Student: How does a small helical protein hold on to a site that mixes exposed hydrophobic strands, backbone polar groups and charged side chains?

Tutor: It has to cover the greasy parts without leaving buried polar groups unpaired. Our target is an agmatine deiminase family protein from the Terrabacteria group, and the binder is a 64-residue minibinder. Every structure and effect here is computed, from comparing the scores of predicted interfaces, and none is measured.

Student: The target sequence is: MDSYRTEGFVLEGGSFHVDGEGTVVTTEMCLLSEGRNPLMTKEEIEEMLCQYLNCEKVIWIKDGIDPNETNGHIDDVAQYVRPGEVACIWTEDEENPFYAEAQAAYKTLSEAVDAKGRRLKVHKLCLTKEPVRLNGADSIDMVEGTLPREDGEISIASYMNFLIVNGGVIVPQYGDENDALALEQIQEMFPERKVVGVRTEEVAFGGGNVHCITQQQPKAK

The starting binder, our first template, is: QNHILSSEEFFEMLYLLAALVEQEGFENEEDMEEFLNEILDRYGVDNPEQRQQFIEVAKEIYFN

Backbone model:
């Protein structure tokens, strides 16, 4: 994960998303975390964001869904589809562990006004039906003696990690029953782009063949 | 030696590959595929399954 550092200001590339017209979306969980800019107030961070990114408006979502790895990076929660339009995680399943975060993010974005005075069009993007355990196991050598991650830890799999390119949108697939729904929803957001699903990583559970020191995505070092 | 990229690393590589392909503007799949293989070699991406995934995604996006 790349990070940006100017005059003691820490900003990771996955922690903000801009529309290119003066608005940035980010989370309080991430940017106000003790590990980033503990000596700055929210107002000081907002000023630095606008100065660094040449933006006029910050939309703050309270919490993300990846508290352990990225301290709730925005790229798991919401991203711009085009100026004035954002995609936001959404679920009606109250038993989903991220139900509250999704509902709050959607409400915040739906009530927001961007730098151009526009109300946002907020597109709903599903979460995985069941939490998907992800770790760095697929990125490591099979070396005996390294302990696997502990059971019950939720690694964040989010369809919001899709990549927009000029000719298409590339969407992570997790083996979840909502894989196809995520593709349909994203296709509706990008009617003129080719939407392609990719299954890039599988987490091996219970196998003695997957071990070593697991580093989740590198944070700003 | 045959390490597997994590999902995040895979998408970071996709971003780089897409940017380079769009800059070059290939007229056919074979030239793009040869180029992609050279870049993947340069970055030490050697897992055969993941290399094929990069190639197939690029073909789908840019030639289909």
């Amino acid at each position: 994960m790349d990070s940006y550092r100017t005059e003691g200001f820490v900003l990771e590339g996955g922690s903000f998303h801009v529309d290119g017209e003066g608005t940035v979306v980010t989370t309080e969980m991430c940017l106000l975390s003790e590990g980033r800019n503990p000596l700055m107030t929210k107002e000081e961070i907002e000023e630095m964001l606008c100065q660094y990114l040449n933006c006029e408006k910050v939309i703050w979502i309270k919490d993300g869904i990846d508290p352990n790895e990225t301290n709730g990076h925005i790229d798991d929660v919401a991203q711009y589809v085009r100026p004035g339009e954002v995609a936001c995680i959404w679920t009606e399943d109250e038993e989903n562990p991220f139900y509250a975060e999704a509902q709050a993010a959607y409400k915040t974005l739906s009530e927001a006004v961007d730098a151009k005075g526009r109300r946002l069009k907020v597109h709903k993007l599903c979460l995985t039906k069941e939490p998907v355990r992800l770790n760095g196991a697929d990125s490591i050598d099979m070396v005996e003696g390294t302990l696997p991650r502990e059971d019950g830890e939720i690694s964040i799999a989010s369809y919001m990690n899709f990549l927009i390119v000029n000719g298409g949108v590339i969407v992570p697939q997790y083996g979840d029953e909502n894989d196809a729904l995520a593709l349909e929803q994203i296709q509706e957001m990008f009617p003129e782009r080719k939407v392609v699903g990719v299954r890039t990583e599988e987490v091996a559970f219970g196998g003695g063949n997957v071990h070593c020191i697991t580093q989740q995505q590198p944070k700003a070092k | 030696q045959n390490h597997i990229l994590s999902s995040e690393e895979f998408f970071e590589m996709l971003y780089l590959l897409a940017a380079l392909v769009e800059q070059e503007g290939f007229e056919n799949e074979e030239d793009m595929e040869e180029f992609l293989n050279e870049i993947l070699d340069r970055y030490g991406v050697d897992n055969p399954e993941q290399r094929q995934q990069f190639i197939e995604v690029a073909k789908e996006i840019y030639f289909n």

Round one is E8N+E60V. Binder Glu8, in helix 1, only grazes target Met1, while Glu60, in helix 3, rests on target Val196 and forms a salt bridge with Lys194. What happens?

Tutor: Computed binding goes down sharply. Asn8 merely brushes target Ser155, and Val60 keeps Val196 but reaches Lys194 through a backbone hydrogen bond. The binder shifts, and its Glu22 loses a hydrogen bond to target Asn166. These lost polar contacts may explain the drop.

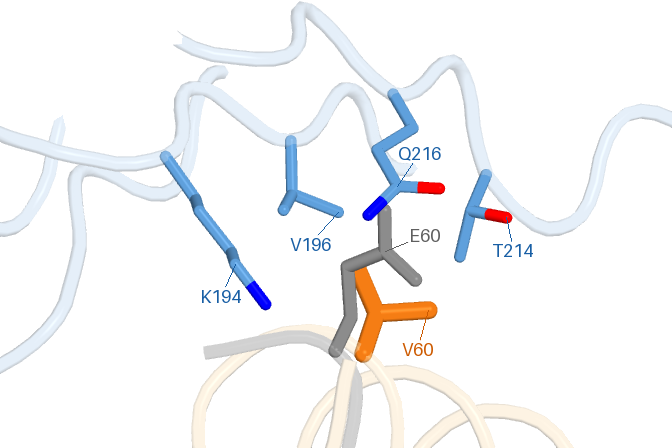
E60V beside target Lys194 and Val196, with the old side chain gray, the new one orange and target residues blue. In every panel, a dashed line is a polar contact in that particular model; a bond that most other predictions lack is treated as absent in the text.

Student: What about Y15F+E22K, both in helix 1? Tyr15 lies against target Leu163, and Glu22 hydrogen bonds to the side chain and backbone of target Asn166.

Tutor: It ranks far lower, and the model cannot place the binder reliably. Lysine cannot accept hydrogen bonds as a carboxylate does, which makes it the likelier culprit, though Tyr15 also loses its hydroxyl.

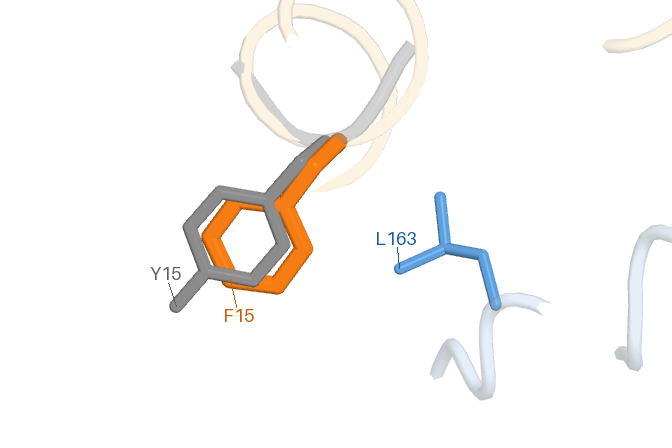
Y15F near target Leu163, with the variant overlaid on the template's pose.

Student: How does E8R+F11M fare? Glu8 has little contact, and Phe11, in helix 1, sits on target Leu163, Ile170 and Pro172.

Tutor: It comes out ahead in the prediction and becomes the template. Arg8 touches target Thr70 and forms salt bridges with Asp75 and Asp76, while Met11 keeps all three hydrophobic partners. The pose adjusts, bringing binder Leu14 onto target Leu163 and Val57 onto Val198. Matching the acidic pair probably helps, but flexible methionine may contribute too.

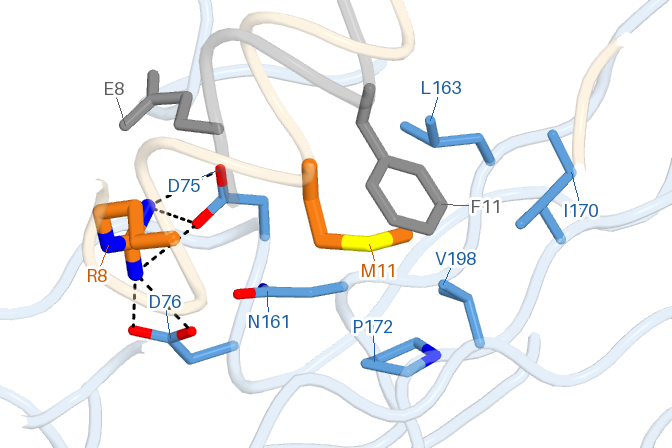
E8R+F11M with target Asp75, Asp76, Leu163, Ile170 and Pro172.

Student: And S6N+Q53E? Ser6, in the opening loop, has no lasting contact. Gln53, in helix 3, hydrogen bonds to the backbone of target Arg199.

Tutor: That pair is inferior by the score. Yet in a shifted pose Glu53 keeps the hydrogen bond, touches target Val198 and adds a salt bridge to Arg199, while Asn6 skims Asp141 and Thr200. The contacts don't explain the decline.

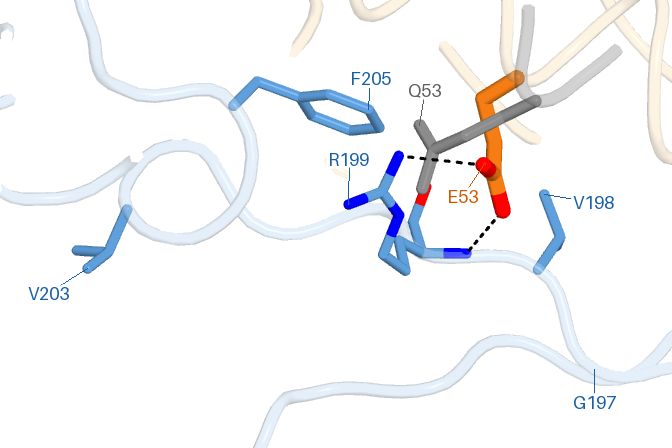
Q53E beside target Val198, Arg199 and Phe205.

Student: Take F10M+I61L. Phe10, in helix 1, covers target Val198 and Thr200, and Ile61, in helix 3, meets Gly167, Ile170 and Val196.

Tutor: Computed binding goes up, so both substitutions join the template. Met10 lies on target Thr200 and Phe205, and Leu61 adds Gly168 to the old partners. As the binder resettles, its Leu14 trades target Leu163 for Val198, and its Glu22 and Asn47 gain hydrogen bonds to the backbones of target Gly167 and Phe205. The reshaped side chains may let the helices seat better, though neither can take sole credit.

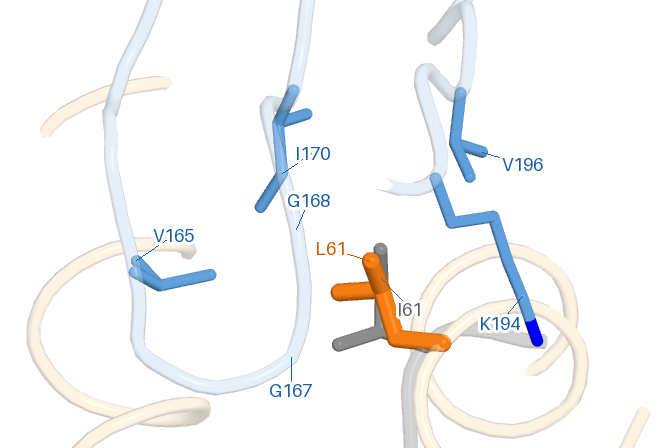
I61L among target Gly167, Gly168, Ile170 and Val196.

Student: What does L14K+Q50R do? Leu14, in helix 1, contacts target Ile170 and Val198, and Gln50, in helix 3, leans on Phe205.

Tutor: The design falls far behind in the prediction, with no dependable pose. Lys14 would put a charge against hydrophobic side chains, where shedding water is costly. That is a plausible cause, though Arg50 may share the blame.

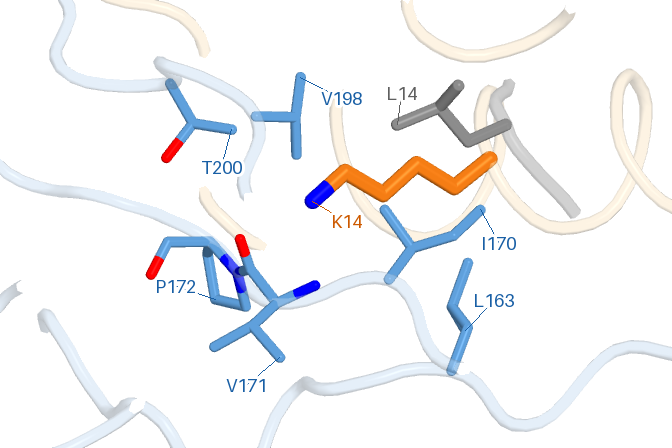
L14K near target Ile170 and Val198, with the variant superposed on the template's pose.

Student: Consider I4S+E22M. Ile4, in the opening loop, touches target Phe205 and Gly206. Glu22 now hydrogen bonds to both Asn166 and Gly167.

Tutor: By the score, it is greatly inferior. Ser4 has no lasting partner, and Met22 touches target Asn166 without hydrogen bonding. Binder Leu61 and Tyr62 also leave target Gly167. Each substitution seems to offer the wrong chemistry: small and polar by an aromatic ring, greasy by a polar loop.

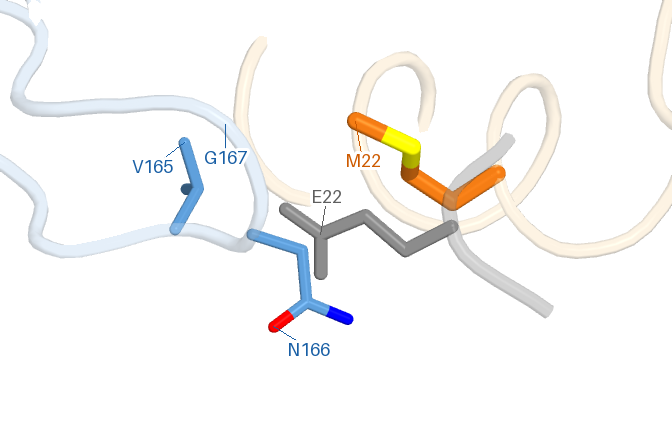
E22M beside target Val165, Asn166 and Gly167.

Student: How about E60R+L61R? Glu60 touches target Val196 and makes a backbone hydrogen bond to Lys194. Leu61 nestles against Gly167, Gly168, Ile170 and Val196.

Tutor: Computed binding drops steeply, and no trustworthy placement emerges. Arg61 would bring a long, charged group into a close nonpolar contact, and both arginines may be repelled by target Lys194.

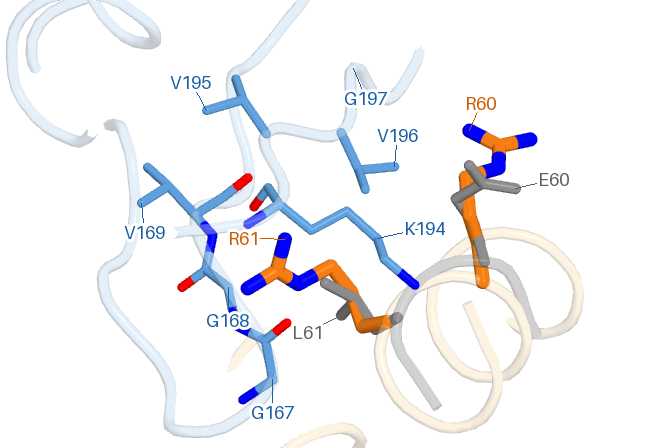
E60R+L61R near target Gly167, Gly168, Lys194 and Val196, with the variant overlaid on the template's pose.

Student: What of I4E+L14K? Ile4 rests on target Phe205 and Gly206, and Leu14 on Ile170 and Val198.

Tutor: This ranks much lower, and the pose is uncertain. Two hydrophobic contacts are handed to charged residues. Lys14 has now fared badly with two different companions, which strengthens the suspicion against it without isolating it.

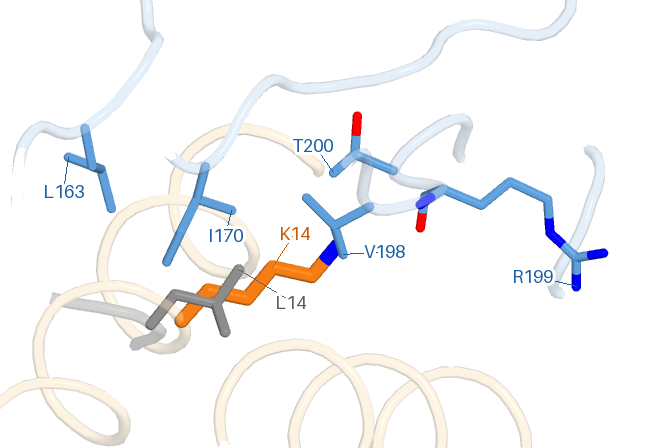
L14K near target Leu163, Ile170 and Val198, with the variant set on the template's pose.

Student: And I4M+E12D? Ile4 again starts on target Phe205 and Gly206, while Glu12, in helix 1, has no regular partner.

Tutor: The ranking is about unchanged, so the template stays. Met4 moves to target Glu202, Asp12 remains unengaged, and binder Asn47 loses its hydrogen bond to target Phe205. Position 4 apparently tolerates another sizeable nonpolar residue.

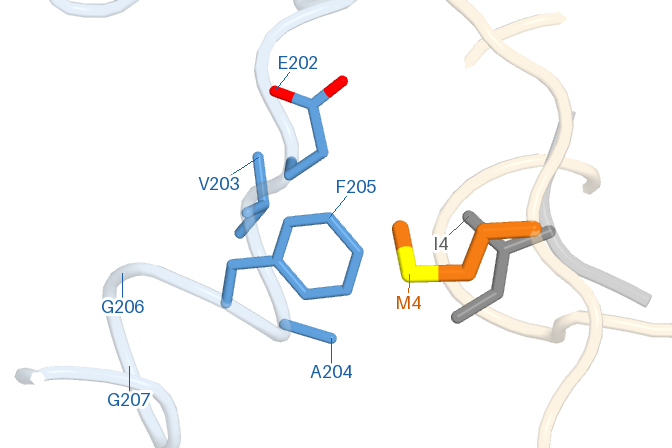
I4M near target Glu202, Phe205 and Gly206.

Student: What happens with E49R+L61F? Glu49, in helix 3, touches target Phe205, and Leu61 fits against Gly167, Gly168, Ile170 and Val196.

Tutor: It comes out a long way behind in the prediction. Arg49 contacts target Glu201, and Phe61 keeps leucine's partners and adds Lys194. But the binder moves: its Glu22 loses the hydrogen bonds to the target backbone, and its Ile4 leaves Phe205. Perhaps the ring is too bulky and pushes the binder out of register.

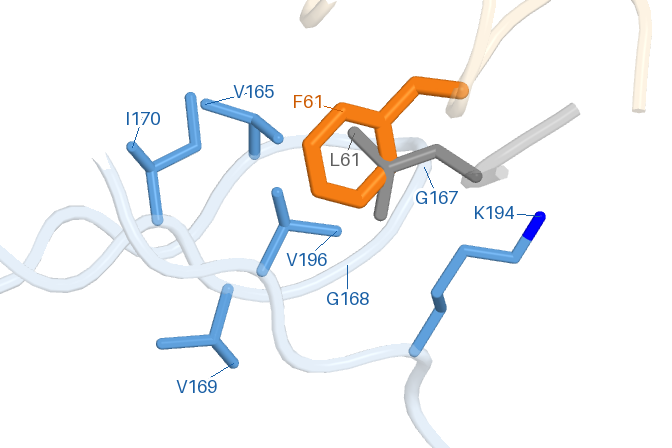
L61F among target Gly167, Gly168, Ile170, Lys194 and Val196.

Student: Now M11W+V57S. Met11 lies on target Leu163, Ile170 and Pro172, and Val57, in helix 3, on Ile170, Val196 and Val198.

Tutor: The pair ranks far lower, without a credible pose. Tryptophan may overfill a space that accommodates methionine or phenylalanine, while serine would leave the hydrophobic strands poorly covered. Either could be responsible.

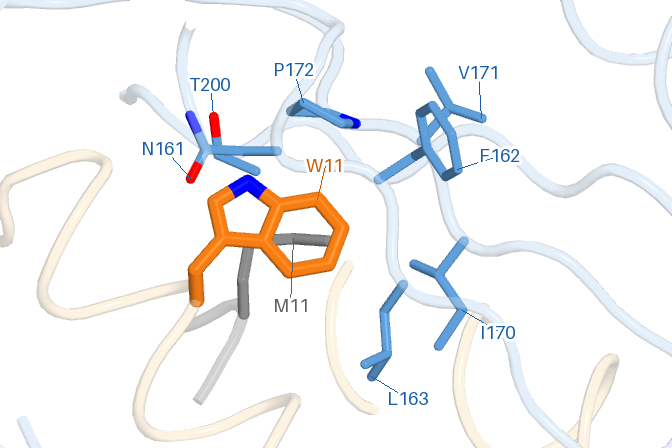
M11W with target Leu163, Ile170 and Pro172.

Student: How does M11I+E22K compare? Met11 has those same three partners, and Glu22 bonds to target Asn166 and Gly167.

Tutor: Computed binding goes far down, and the model settles on no clear arrangement. Branched isoleucine may lack methionine's reach, but Lys22 accompanied a similar collapse in round two, so this says little about Ile11.

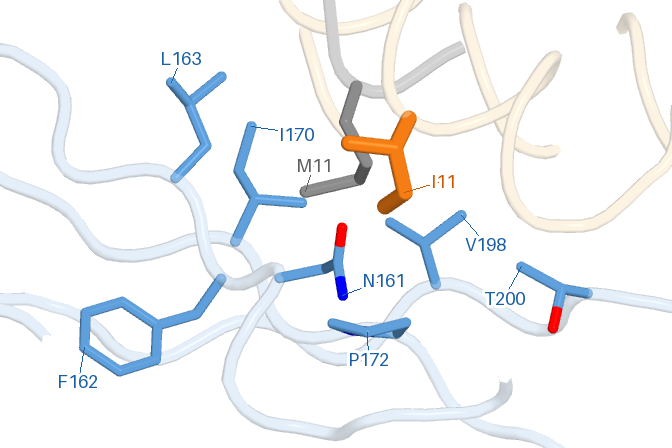
M11I with target Leu163, Ile170 and Pro172.

Student: What about E22Q+Q50H? Glu22 holds the target's Asn166 and Gly167 loop, and Gln50 touches Phe205.

Tutor: The result is markedly inferior by the score. His50 still meets target Phe205, but Gln22 touches Asn166 with no hydrogen bonds. Binder Ser7 and Asn47 lose theirs as well. Glutamine is nearly glutamate's shape, so the charged carboxylate, a stronger acceptor, probably matters.

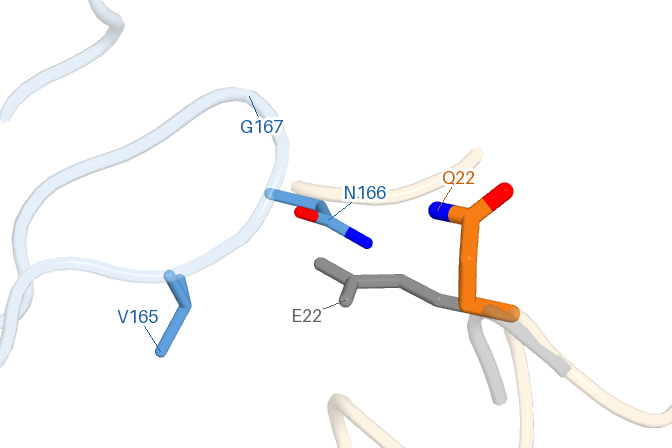
E22Q beside target Val165, Asn166 and Gly167.

Student: And R8N+E12V? Arg8 pairs with target Asp75 and Asp76, whereas Glu12 makes no consistent contact.

Tutor: The prediction puts it far behind. Asn8 only grazes target Asn161, Val12 finds no partner, and binder Asn47, Glu49 and Gln50 all lose target Phe205. Short, neutral asparagine cannot replace the salt bridges, which is the likeliest cause, though valine also favors helices less than glutamate does.

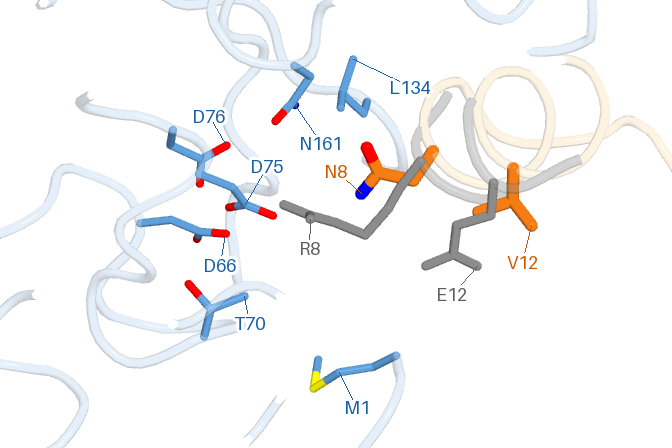
R8N+E12V with target Asp75, Asp76 and Asn161.

Student: What does L14P+A18R do? Leu14 contacts target Ile170 and Val198, and Ala18, a turn further along helix 1, touches Val165.

Tutor: It ranks much lower. Pro14 scarcely reaches target Val198, and Arg18 trades Val165 for a hydrogen bond to the Asn166 backbone. In the altered pose, binder Ser7 loses target Thr200 and Arg8 loses Asp75. Proline probably distorts the helix, and arginine may crowd the space that alanine fits.

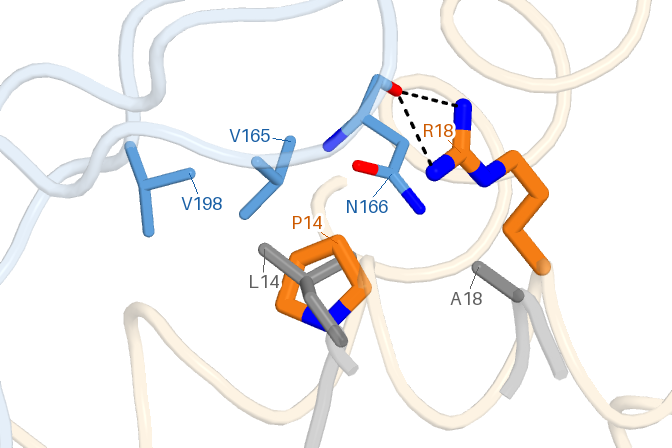
L14P+A18R with target Val165, Asn166 and Val198, with the old binder overlaid on the new pose.

Student: Which design is best overall?

Tutor: The template from round five, carrying E8R+F10M+F11M+I61L. It ranks far higher than the start and its predicted interface is confident, although whether it really binds is unknown.

Its sequence is: QNHILSSREMMEMLYLLAALVEQEGFENEEDMEEFLNEILDRYGVDNPEQRQQFIEVAKELYFN

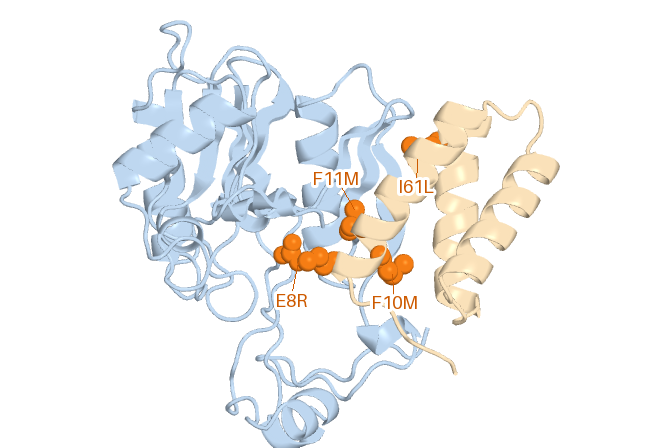
The whole final complex, with the target pale blue, the binder pale orange and side chains that differ from the start as orange spheres.

Student: So what does this target want from a binder?

Tutor: The predictions favor a core of moderately sized nonpolar side chains. Binder Met11, Leu14, Val57 and Leu61 surround target Ile170 and between them cover Leu163, Pro172, Val196 and Val198, with small Ala18 against Val165. Binder Met10 and Ile4 meet target Phe205, and methionine also appears acceptable at position 4.

Around that core, they favor specific polar partners: binder Arg8 for target Asp75 and Asp76, and binder Glu22 for the Asn166 and Gly167 loop. Every variant lacking that glutamate ranks far lower. Binder Ser7, Asn47 and Gln53 add hydrogen bonds to target Thr200, Phe205 and Arg199.

Since substitutions come in pairs, individual preferences remain inferences. Still, the predictions argue against charges at binder positions 4, 14, 18 and 61, tryptophan at 11, phenylalanine at 61, serine at 4 or 57, and proline within helix 1. They favor keeping the core and both polar anchors seated together over adding any one contact.